The target is the Calx-beta domain of extracellular matrix protein 3 from Lytechinus variegatus.

Target sequence: TVVTVHDVGDAPIIKFPETKFSIDEPTDLDSVVTVSIPVIRMGDNTQTSIVRVFTKDGSARSGIDYNPLSQVLEFGFNVTERVVEIEILPDEDRNEMREAFTLHIT

Starting antibody Fv: VH: EVQLVESGGGVVQPGRSLRLSCAASGFTFSDYDMHWVRQAPGRGLEWVAVIWYDGSRKHYVDSVKGRFTISRDNSKNTLYLQMNSLRAEDTAVYFCASDDQERPVYFDYWGQGTLVTVSS VL: DIQMTQSPSSLSASVGDRVTITCRASQSVDLNLNWYQQKPGKAPNLLIFAVKYLYSGVPSRFSGSGSGTEFTLTISSLQPEDFAAYYCLQLLNYRATFGQGTRLEIK

Predicted starting complex, target first:
């Protein structure tokens, strides 16, 4: 039996295409790695959508391990993708464990 | 009705301390990042500090780092600014302002301001 | 640090005039630029967010444009109640910077 779910093109869905991104920390103390994370819009793309994208600390801490992000993204007529950039800071401390932070859309 | 009400302003001598409070009502305080913005008499607006909705991170303008501490008590719906080692250039009306994490990035609500005067 | 340079610092104009205020950022703030109006003795009021979107209740004579590093607030037909100070604000990555402000005086 096939169940078909009908989406009538209500509000668009704005999301990250993947739930996890892995990034190597810079090895050079004066190096900052910029990571580009796509944000995609699905569904009705004929209207303007405005969202806020922002980071929350986990074991990685803003200002120490990465620079925090909080910005507006606009998806205009037929725009389906935007990119946010996150700066990963070099690790001057001896921290051998992987550190993580999360990205959020509202 | 949303309200932000600042208090704790006054006249103090340089080098002294003062603690400002901002009492919030009419919205879910713990959903908002909170900011302090000041305005010296006859001058423009200057952002001072932010505290995240859960109190986990804070940021400050360079001129107040090490002297001012922003904090919040979500159980009391209150934002604080502890101002130590006050200087004449800290003289200003201090506003609290809210930033709804679920809306485009702007200040939603503002208090009426409280005057801090630092003079000999 | 992102610097916001606002011009002019002050401006006199007549009712019905078209007024333009400019704000320049020292580095790109993308669309993270807001405009505020402040009347004497009052807290600022939001006019425009994300460069060009009118906040609820703001008259349509206000408009915004620009992107990246250069932004403009326009009042298409100045009214007597528009006497105020105007500020741009960037609020990118939890740090905020206001322009130094523009005092608009109505003749």
């Amino acid at each position: 039996t096939v169940v078909t779910v009908h989406d009538v093109g209500d509000a668009p869905i704005i999301k990250f295409p993947e739930t996890k991104f892995s990034i190597d920390e810079p090895t050079d103390l004066d190096s900052v790695v910029t990571v580009s994370i796509p944000v995609i819009r699905m569904g009705d793309n004929t209207q303007t959508s405005i969202v806020r994208v922002f980071t929350k600390d986990g074991s990685a801490r803003s200002g120490i391990d990465y620079n925090p992000l909080s910005q507006v993204l606009e998806f205009g007529f037929n725009v389906t993708e935007r990119v946010v950039e996150i700066e990963i800071l070099p690790d001057e401390d001896r921290n051998e464990m992987r550190e993580a932070f999360t990205l959020h859309i509202t | 009705e949303v309200q932000l009400v600042e208090s704790g302003g006054g006249v103090v001598q340089p080098g002294r301390s003062l603690r400002l409070s901002c009492a919030a009502s009419g919205f879910t305080f713990s959903d908002y990042d909170m900011h302090w913005v000041r305005q010296a008499p006859g001058r423009g607006l200057e952002w001072v500090a932010v505290i995240w909705y859960d109190g986990s991170r804070k940021h400050y303008v360079d001129s107040v780092k090490g002297r001012f501490t922003i904090s919040r008590d979500n159980s009391k719906n209150t934002l604080y600014l502890q101002m130590n080692s006050l200087r004449a250039e800290d003289t200003a009306v201090y506003f609290c302002a809210s930033d709804d994490q679920e809306r485009p990035v702007y200040f939603d609500y503002w208090g009426q301001g409280t005057l801090v005067t630092v003079s000999s | 640090d992102i610097q916001m340079t606002q011009s002019p610092s002050s401006l006199s104009a007549s009712v019905g005039d078209r007024v333009t205020i400019t704000c320049r950022a020292s580095q790109s703030v993308d669309l993270n630029l807001n405009w505020y109006q402040q009347k004497p003795g009052k807290a600022p009021n939001l006019l425009i967010f994300a460069v060009k979107y009118l906040y609820s209740g703001v008259p349509s004579r206000f408009s915004g444009s620009g992107s990246g590093t250069e932004f403009t607030l326009t009042i298409s037909s100045l009214q007597p109640e528009d006497f105020a100070a105007y500020y741009c604000l960037q609020l990118l990555n939890y740090r905020a910077t206001f322009g130094q402000g523009t005092r608009l005086e109505i003749k």

All structures here are predicted, and every binding outcome is computed from them rather than measured.

The first variant combines H:R103L in CDR-H3 with L:L92Y in CDR-L3 (H: and L: mark the sequentially numbered heavy and light chains; target residues have no prefix). Predicted binding is weaker than for the starting design, which is retained. Neither antibody can be placed reliably on the target, so contacts cannot explain the difference.

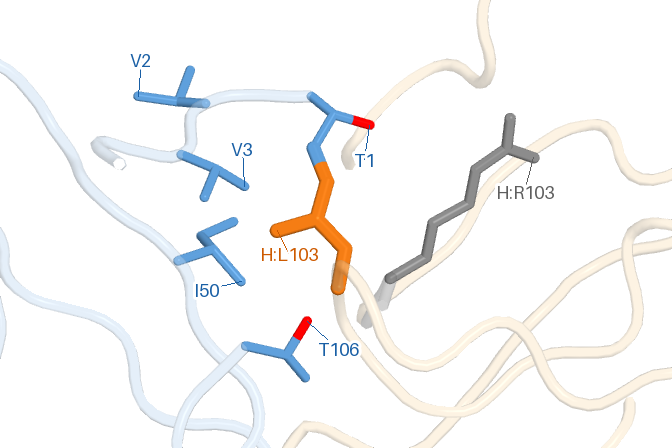
H:R103L with target residues including I50 and T106; close-ups show the old side chain in gray, the new one in orange and the target in blue. Throughout, dashed lines are the polar contacts of just the one model drawn; the text follows the consensus of the predictions, so the two can differ.

Pairing H:D100T in CDR-H3 with L:L92I in CDR-L3 is predicted to impair binding. One replacement removes a negative charge and the other moves a hydrophobic branch, but the binding mode remains too uncertain to interpret either. Both are dropped.

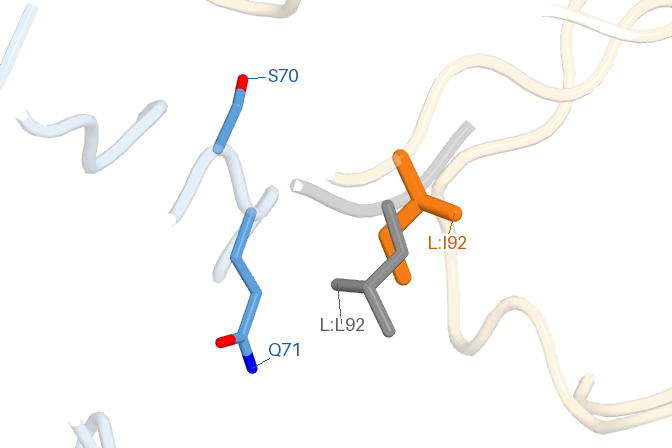
L:L92I with target S70 and Q71.

With H:R103N in CDR-H3 and L:N93V in CDR-L3, computed binding goes down. Again there is no dependable model of the complex to offer a reason, and the starting design stays.

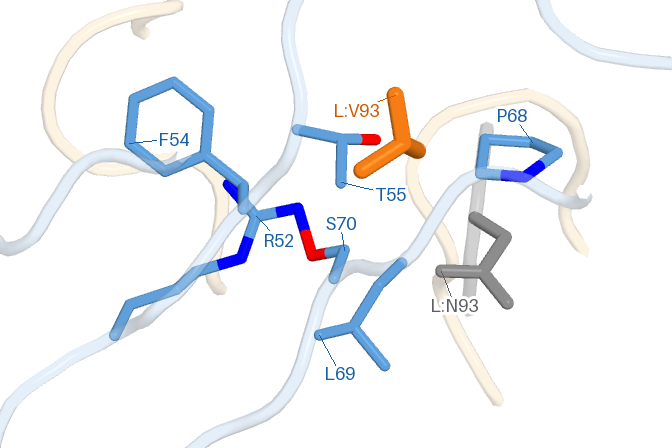
L:N93V with target residues including P68, L69 and S70, the old binder superimposed on the new pose.

L:D30Y in CDR-L1 and L:Y94F in CDR-L3 together give a predicted gain and become the best design so far. The antibody now takes a defined position, with L:Y30 against Q71 and L:F94 along P68, L69 and S70. Losing a charge and a hydroxyl may favor close packing on this stretch of the target, though the two effects cannot be separated.

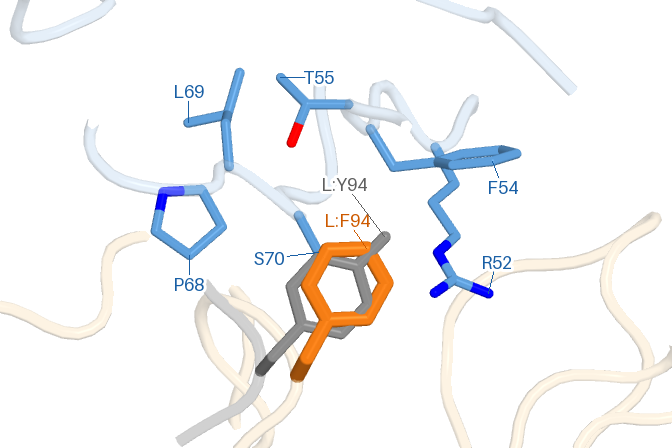
L:Y94F with target R52, F54, T55, P68, L69 and S70.

The next variant changes two neighbors in CDR-H3, H:R103G and H:P104L. Predicted binding is much stronger, and both are carried forward. Previously the arginine only grazed R52, and the proline I50. Now the backbone of H:G103 hydrogen-bonds to R52, while H:L104 rests against V51 and R52. Removing a positive charge near R52 and freeing the loop from proline plausibly let it settle onto this strand. Elsewhere, H:E102 gains a salt bridge with K56, L:L31 meets L73, and L:N32 bonds to the S70 backbone. The H:D33 salt bridge to R52 and the H:Y53 hydrogen bond to K56 are lost.

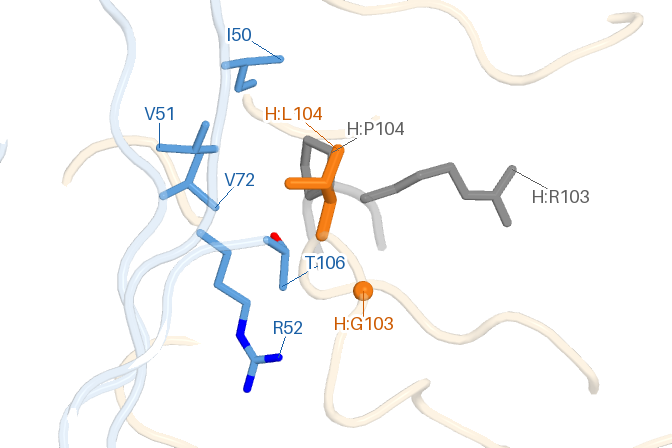
H:R103G and H:P104L with target I50, V51, R52, V72 and T106.

On its own, H:R57N in CDR-H2 is predicted to improve binding, and it is kept. The arginine lies against S62 and hydrogen-bonds to it, including to its backbone, whereas the asparagine bonds to both S62 and target D57. A short amide, able to donate and accept hydrogen bonds, seems to fit this polar patch better.

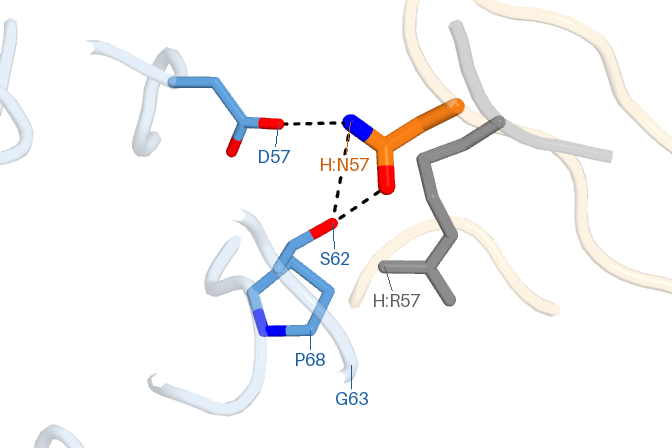
H:R57N with target D57, S62, G63 and P68.

Another single replacement in CDR-H2, H:Y53R, brings a large predicted loss and is discarded. A tyrosine in slight contact with K56 gives way to a positive charge close to R52. Although H:W52 gains packing against T55 and K56, the backbones of H:Q101 and H:G103 lose their bonds to R52, and H:E102 loses its salt bridge with K56. Repulsion is the likely cause, with effects reaching into CDR-H3.

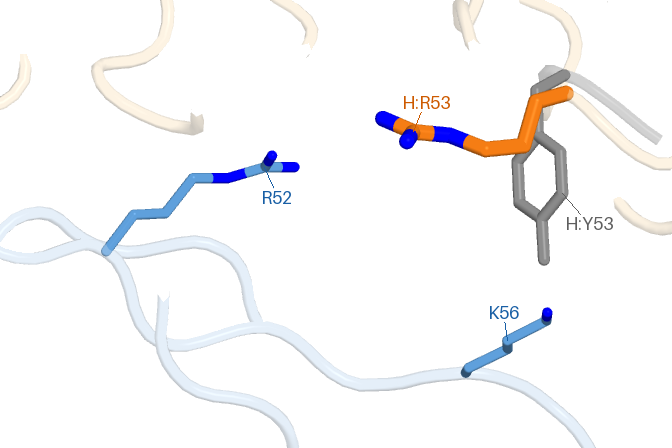
H:Y53R with target R52 and K56.

When H:Y53D in CDR-H2 is combined with H:V105D in CDR-H3, computed binding goes up, and both join the best design so far. H:D53 forms a salt bridge with K56, which the tyrosine only brushed. H:V105 offered nonpolar contact to R52 and V72; the aspartate still lies against R52, but adds a salt bridge to it and a hydrogen bond to S70. H:Q101 also gains contact with F54. Matching both basic residues with carboxylates appears to outweigh losing the H:E102 bridge to K56 and the H:G103 bond to R52, though neither replacement is tested alone.

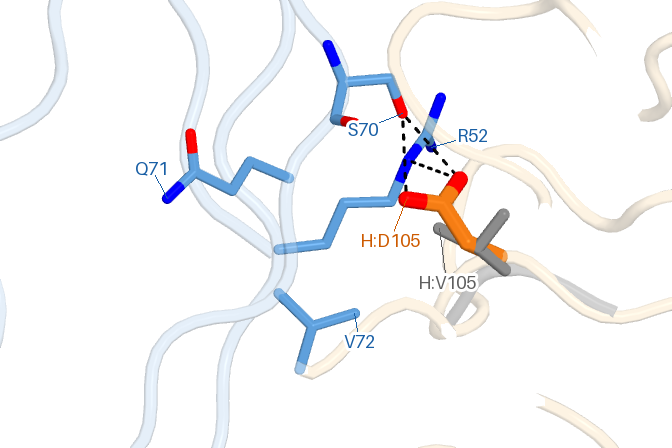
H:V105D with target R52, S70, Q71 and V72.

H:D105K in CDR-H3 with L:Y30N in CDR-L1 makes predicted binding much weaker, so neither is adopted. The lysine still touches R52, but puts a like charge where there was a salt bridge and gives up the bond to S70. The asparagine scarcely reaches Q71, on which the tyrosine rested. L:N32 also loses its bond to the S70 backbone, while L:F94 gains contact with F54. As with H:Y53R, repulsion from R52 is a plausible cause, here confounded with lost packing.

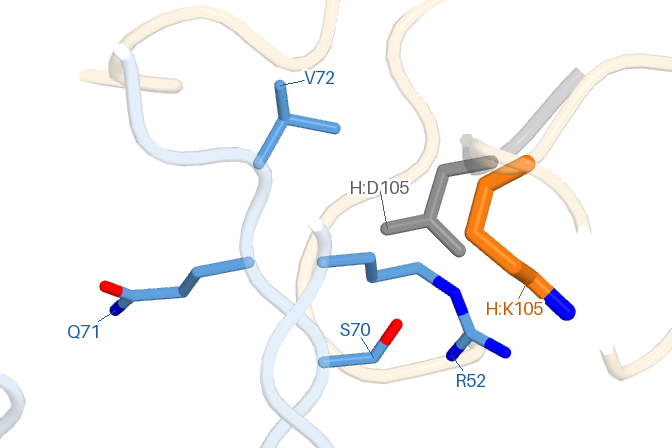
H:D105K with target R52, S70, Q71 and V72.

A variant carrying L:Y53T in CDR-L2 and L:L92F in CDR-L3 is predicted to impair binding severely and is set aside. In the best design so far, L:Y53 lies against I50 and hydrogen-bonds to E74, and L:L92 contacts Q71. The variant has no reliable placement. Threonine may be too short to span I50 and E74, or phenylalanine too bulky beside Q71.

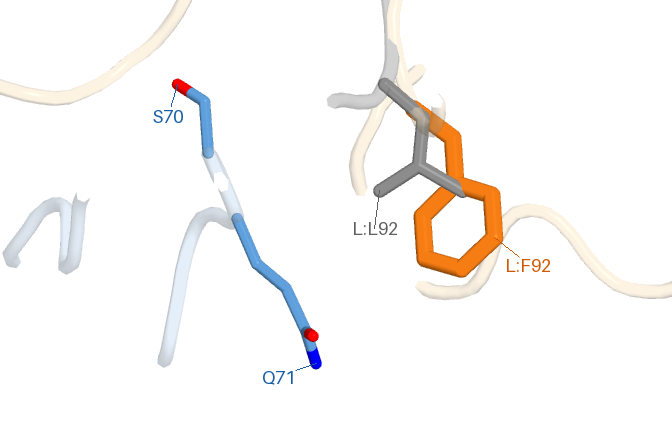
L:L92F with target S70 and Q71, the variant superimposed on the earlier design's pose.

With L:N32L in CDR-L1 and L:N93R in CDR-L3, computed binding goes down sharply, and both asparagines stay. L:N32 bonds to the backbone of S70 and V72 and sits against Q71 and V72. L:N93 touches L69 and bonds to the S70 backbone through both its side chain and its own backbone. After the replacements, the binding mode is uncertain. Leucine's side chain cannot hydrogen-bond and arginine is far longer, so either could disrupt this network.

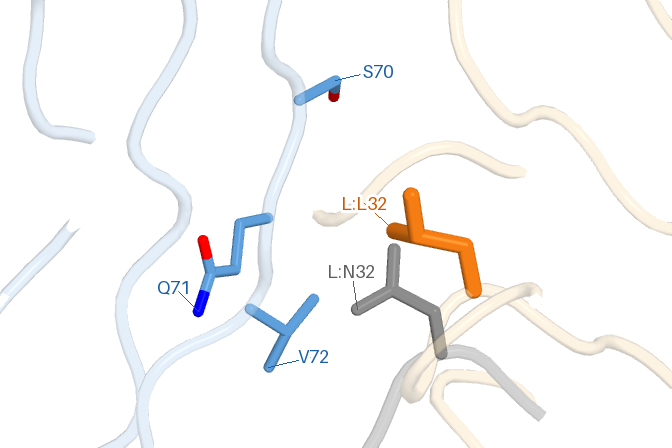
L:N32L with target S70, Q71 and V72.

H:W52Y in CDR-H2 plus H:D100S in CDR-H3 yields a predicted loss and is not kept. The tryptophan contacts K56 and P68, while the tyrosine contacts F54 and K56 and hydrogen-bonds to R52. The serine loses the aspartate's marginal contact with R52. H:G103 regains its backbone bond to R52, but H:D53 loses its salt bridge and H:N57 its bonds to D57 and S62. The larger ring may help hold CDR-H2 where those polar contacts can form.

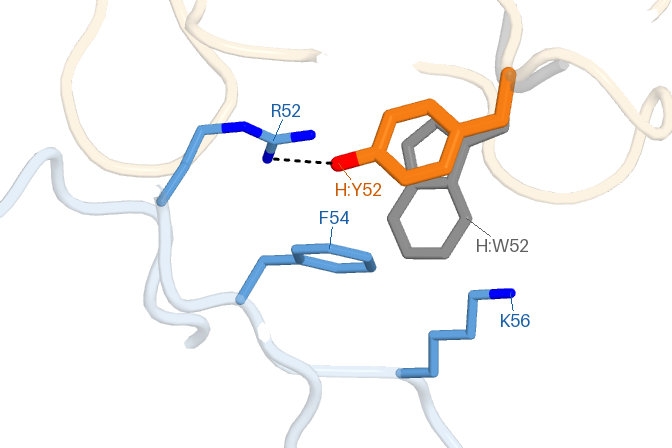
H:W52Y with target R52, F54 and K56, the old binder superimposed on the new pose.

H:N57R in CDR-H2 and L:F94Y in CDR-L3 restore two starting residues. Predicted binding is weaker, leaving the best design so far unchanged. The arginine bonds to S62 but not to D57, consistent with the earlier single replacement. The tyrosine preserves the contacts with P68, L69 and S70 and adds a hydrogen bond to R52, so its contacts show no obvious penalty.

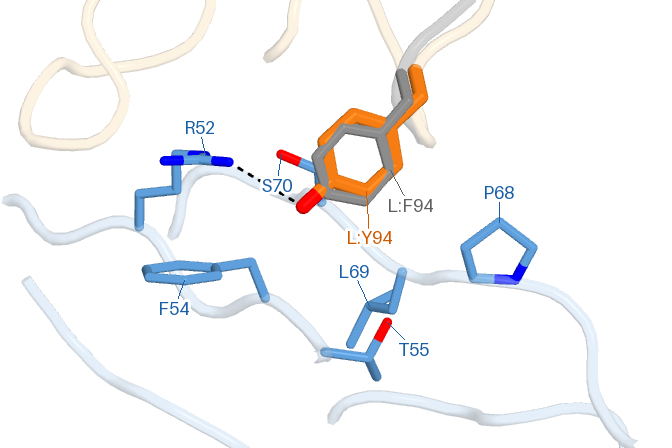
L:F94Y with target R52, F54, T55, P68, L69 and S70.

Combining H:G103L in CDR-H3 with L:L92G in CDR-L3 produces a large predicted loss, and the pair is rejected. Like the glycine, H:L103 only skims R52 and T106. L:G92 gives up the leucine's packing against Q71 and makes just a faint contact with S70. That missing side chain may matter, as may glycine's flexibility in CDR-H3, but the contacts do not fully explain the size of the loss.

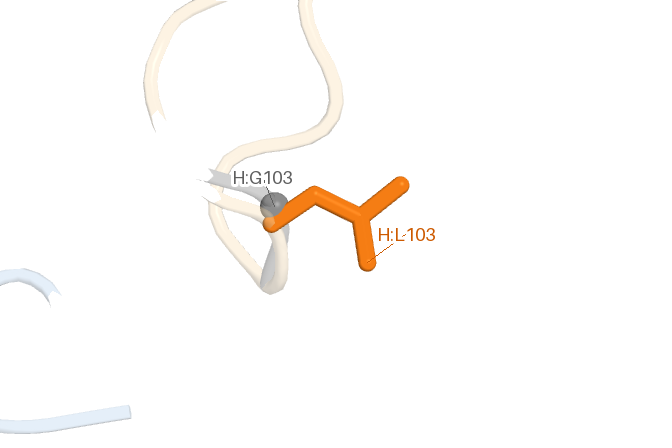
H:G103L, with no target residue close enough to be drawn.

For L:N93R with L:F94Y, both in CDR-L3, predicted binding is far weaker, and neither is retained. The original pair covers P68 through S70 and bonds to the S70 backbone, whereas the variant cannot be positioned with confidence. Suspicion falls on the arginine, since both variants containing it lose a defined pose, while the earlier one with L:F94Y keeps it.

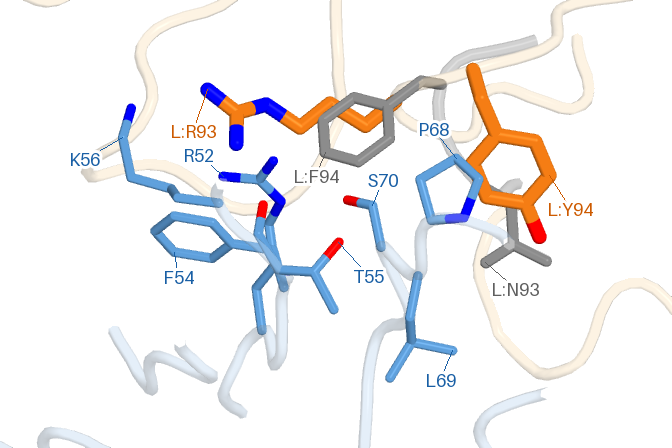
L:N93R and L:F94Y with target residues including P68, L69 and S70, the variant superimposed on the earlier design's pose.

The best design overall carries H:Y53D, H:R57N, H:R103G, H:P104L, H:V105D, L:D30Y and L:Y94F. Its interface is confidently modelled, and its predicted binding is much stronger than that of the starting design.

Final sequence: VH: EVQLVESGGGVVQPGRSLRLSCAASGFTFSDYDMHWVRQAPGRGLEWVAVIWDDGSNKHYVDSVKGRFTISRDNSKNTLYLQMNSLRAEDTAVYFCASDDQEGLDYFDYWGQGTLVTVSS VL: DIQMTQSPSSLSASVGDRVTITCRASQSVYLNLNWYQQKPGKAPNLLIFAVKYLYSGVPSRFSGSGSGTEFTLTISSLQPEDFAAYYCLQLLNFRATFGQGTRLEIK

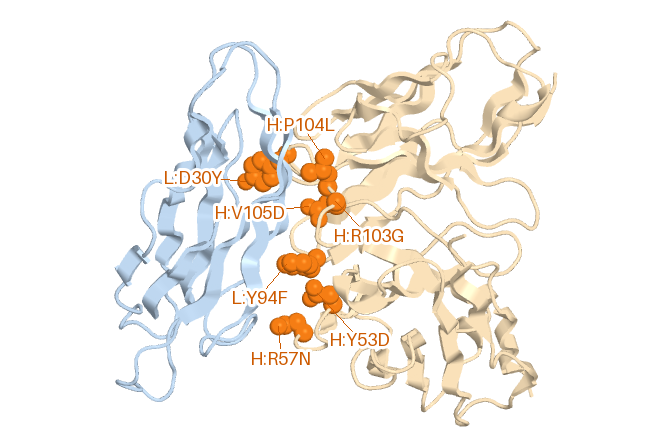
The whole final complex, with the target in pale blue, the binder in pale orange and side chains that differ from the start as orange spheres.

The predictions favor a heavy chain that meets the target's basic residues with acids: H:D53 at K56 and H:D105 at R52. Around them, H:Q101 bonds to R52 and touches F54, hydrophobic H:L104 covers I50 through R52 next to a flexible H:G103, and the large ring of H:W52 spans K56 and P68. The short amide of H:N57 suits D57 and S62, and is the only predicted gain traced to a single replacement.

On the light chain, the models favor aromatic and hydrophobic packing, with L:F94 on P68 through S70, L:Y30 and L:L92 on Q71, L:L31 on V72 and E74, and L:Y53 on I50. The amides of L:N32 and L:N93 bond to the target backbone at S70, with L:N32 also reaching V72. E74 takes a salt bridge from L:K52 and a hydrogen bond from L:Y53.

The clearest thing to avoid is positive charge near R52. Variants that replace L:N32, L:N93, L:L92, L:Y53 or H:W52 also have weaker predicted binding, though each of those positions is changed only alongside another.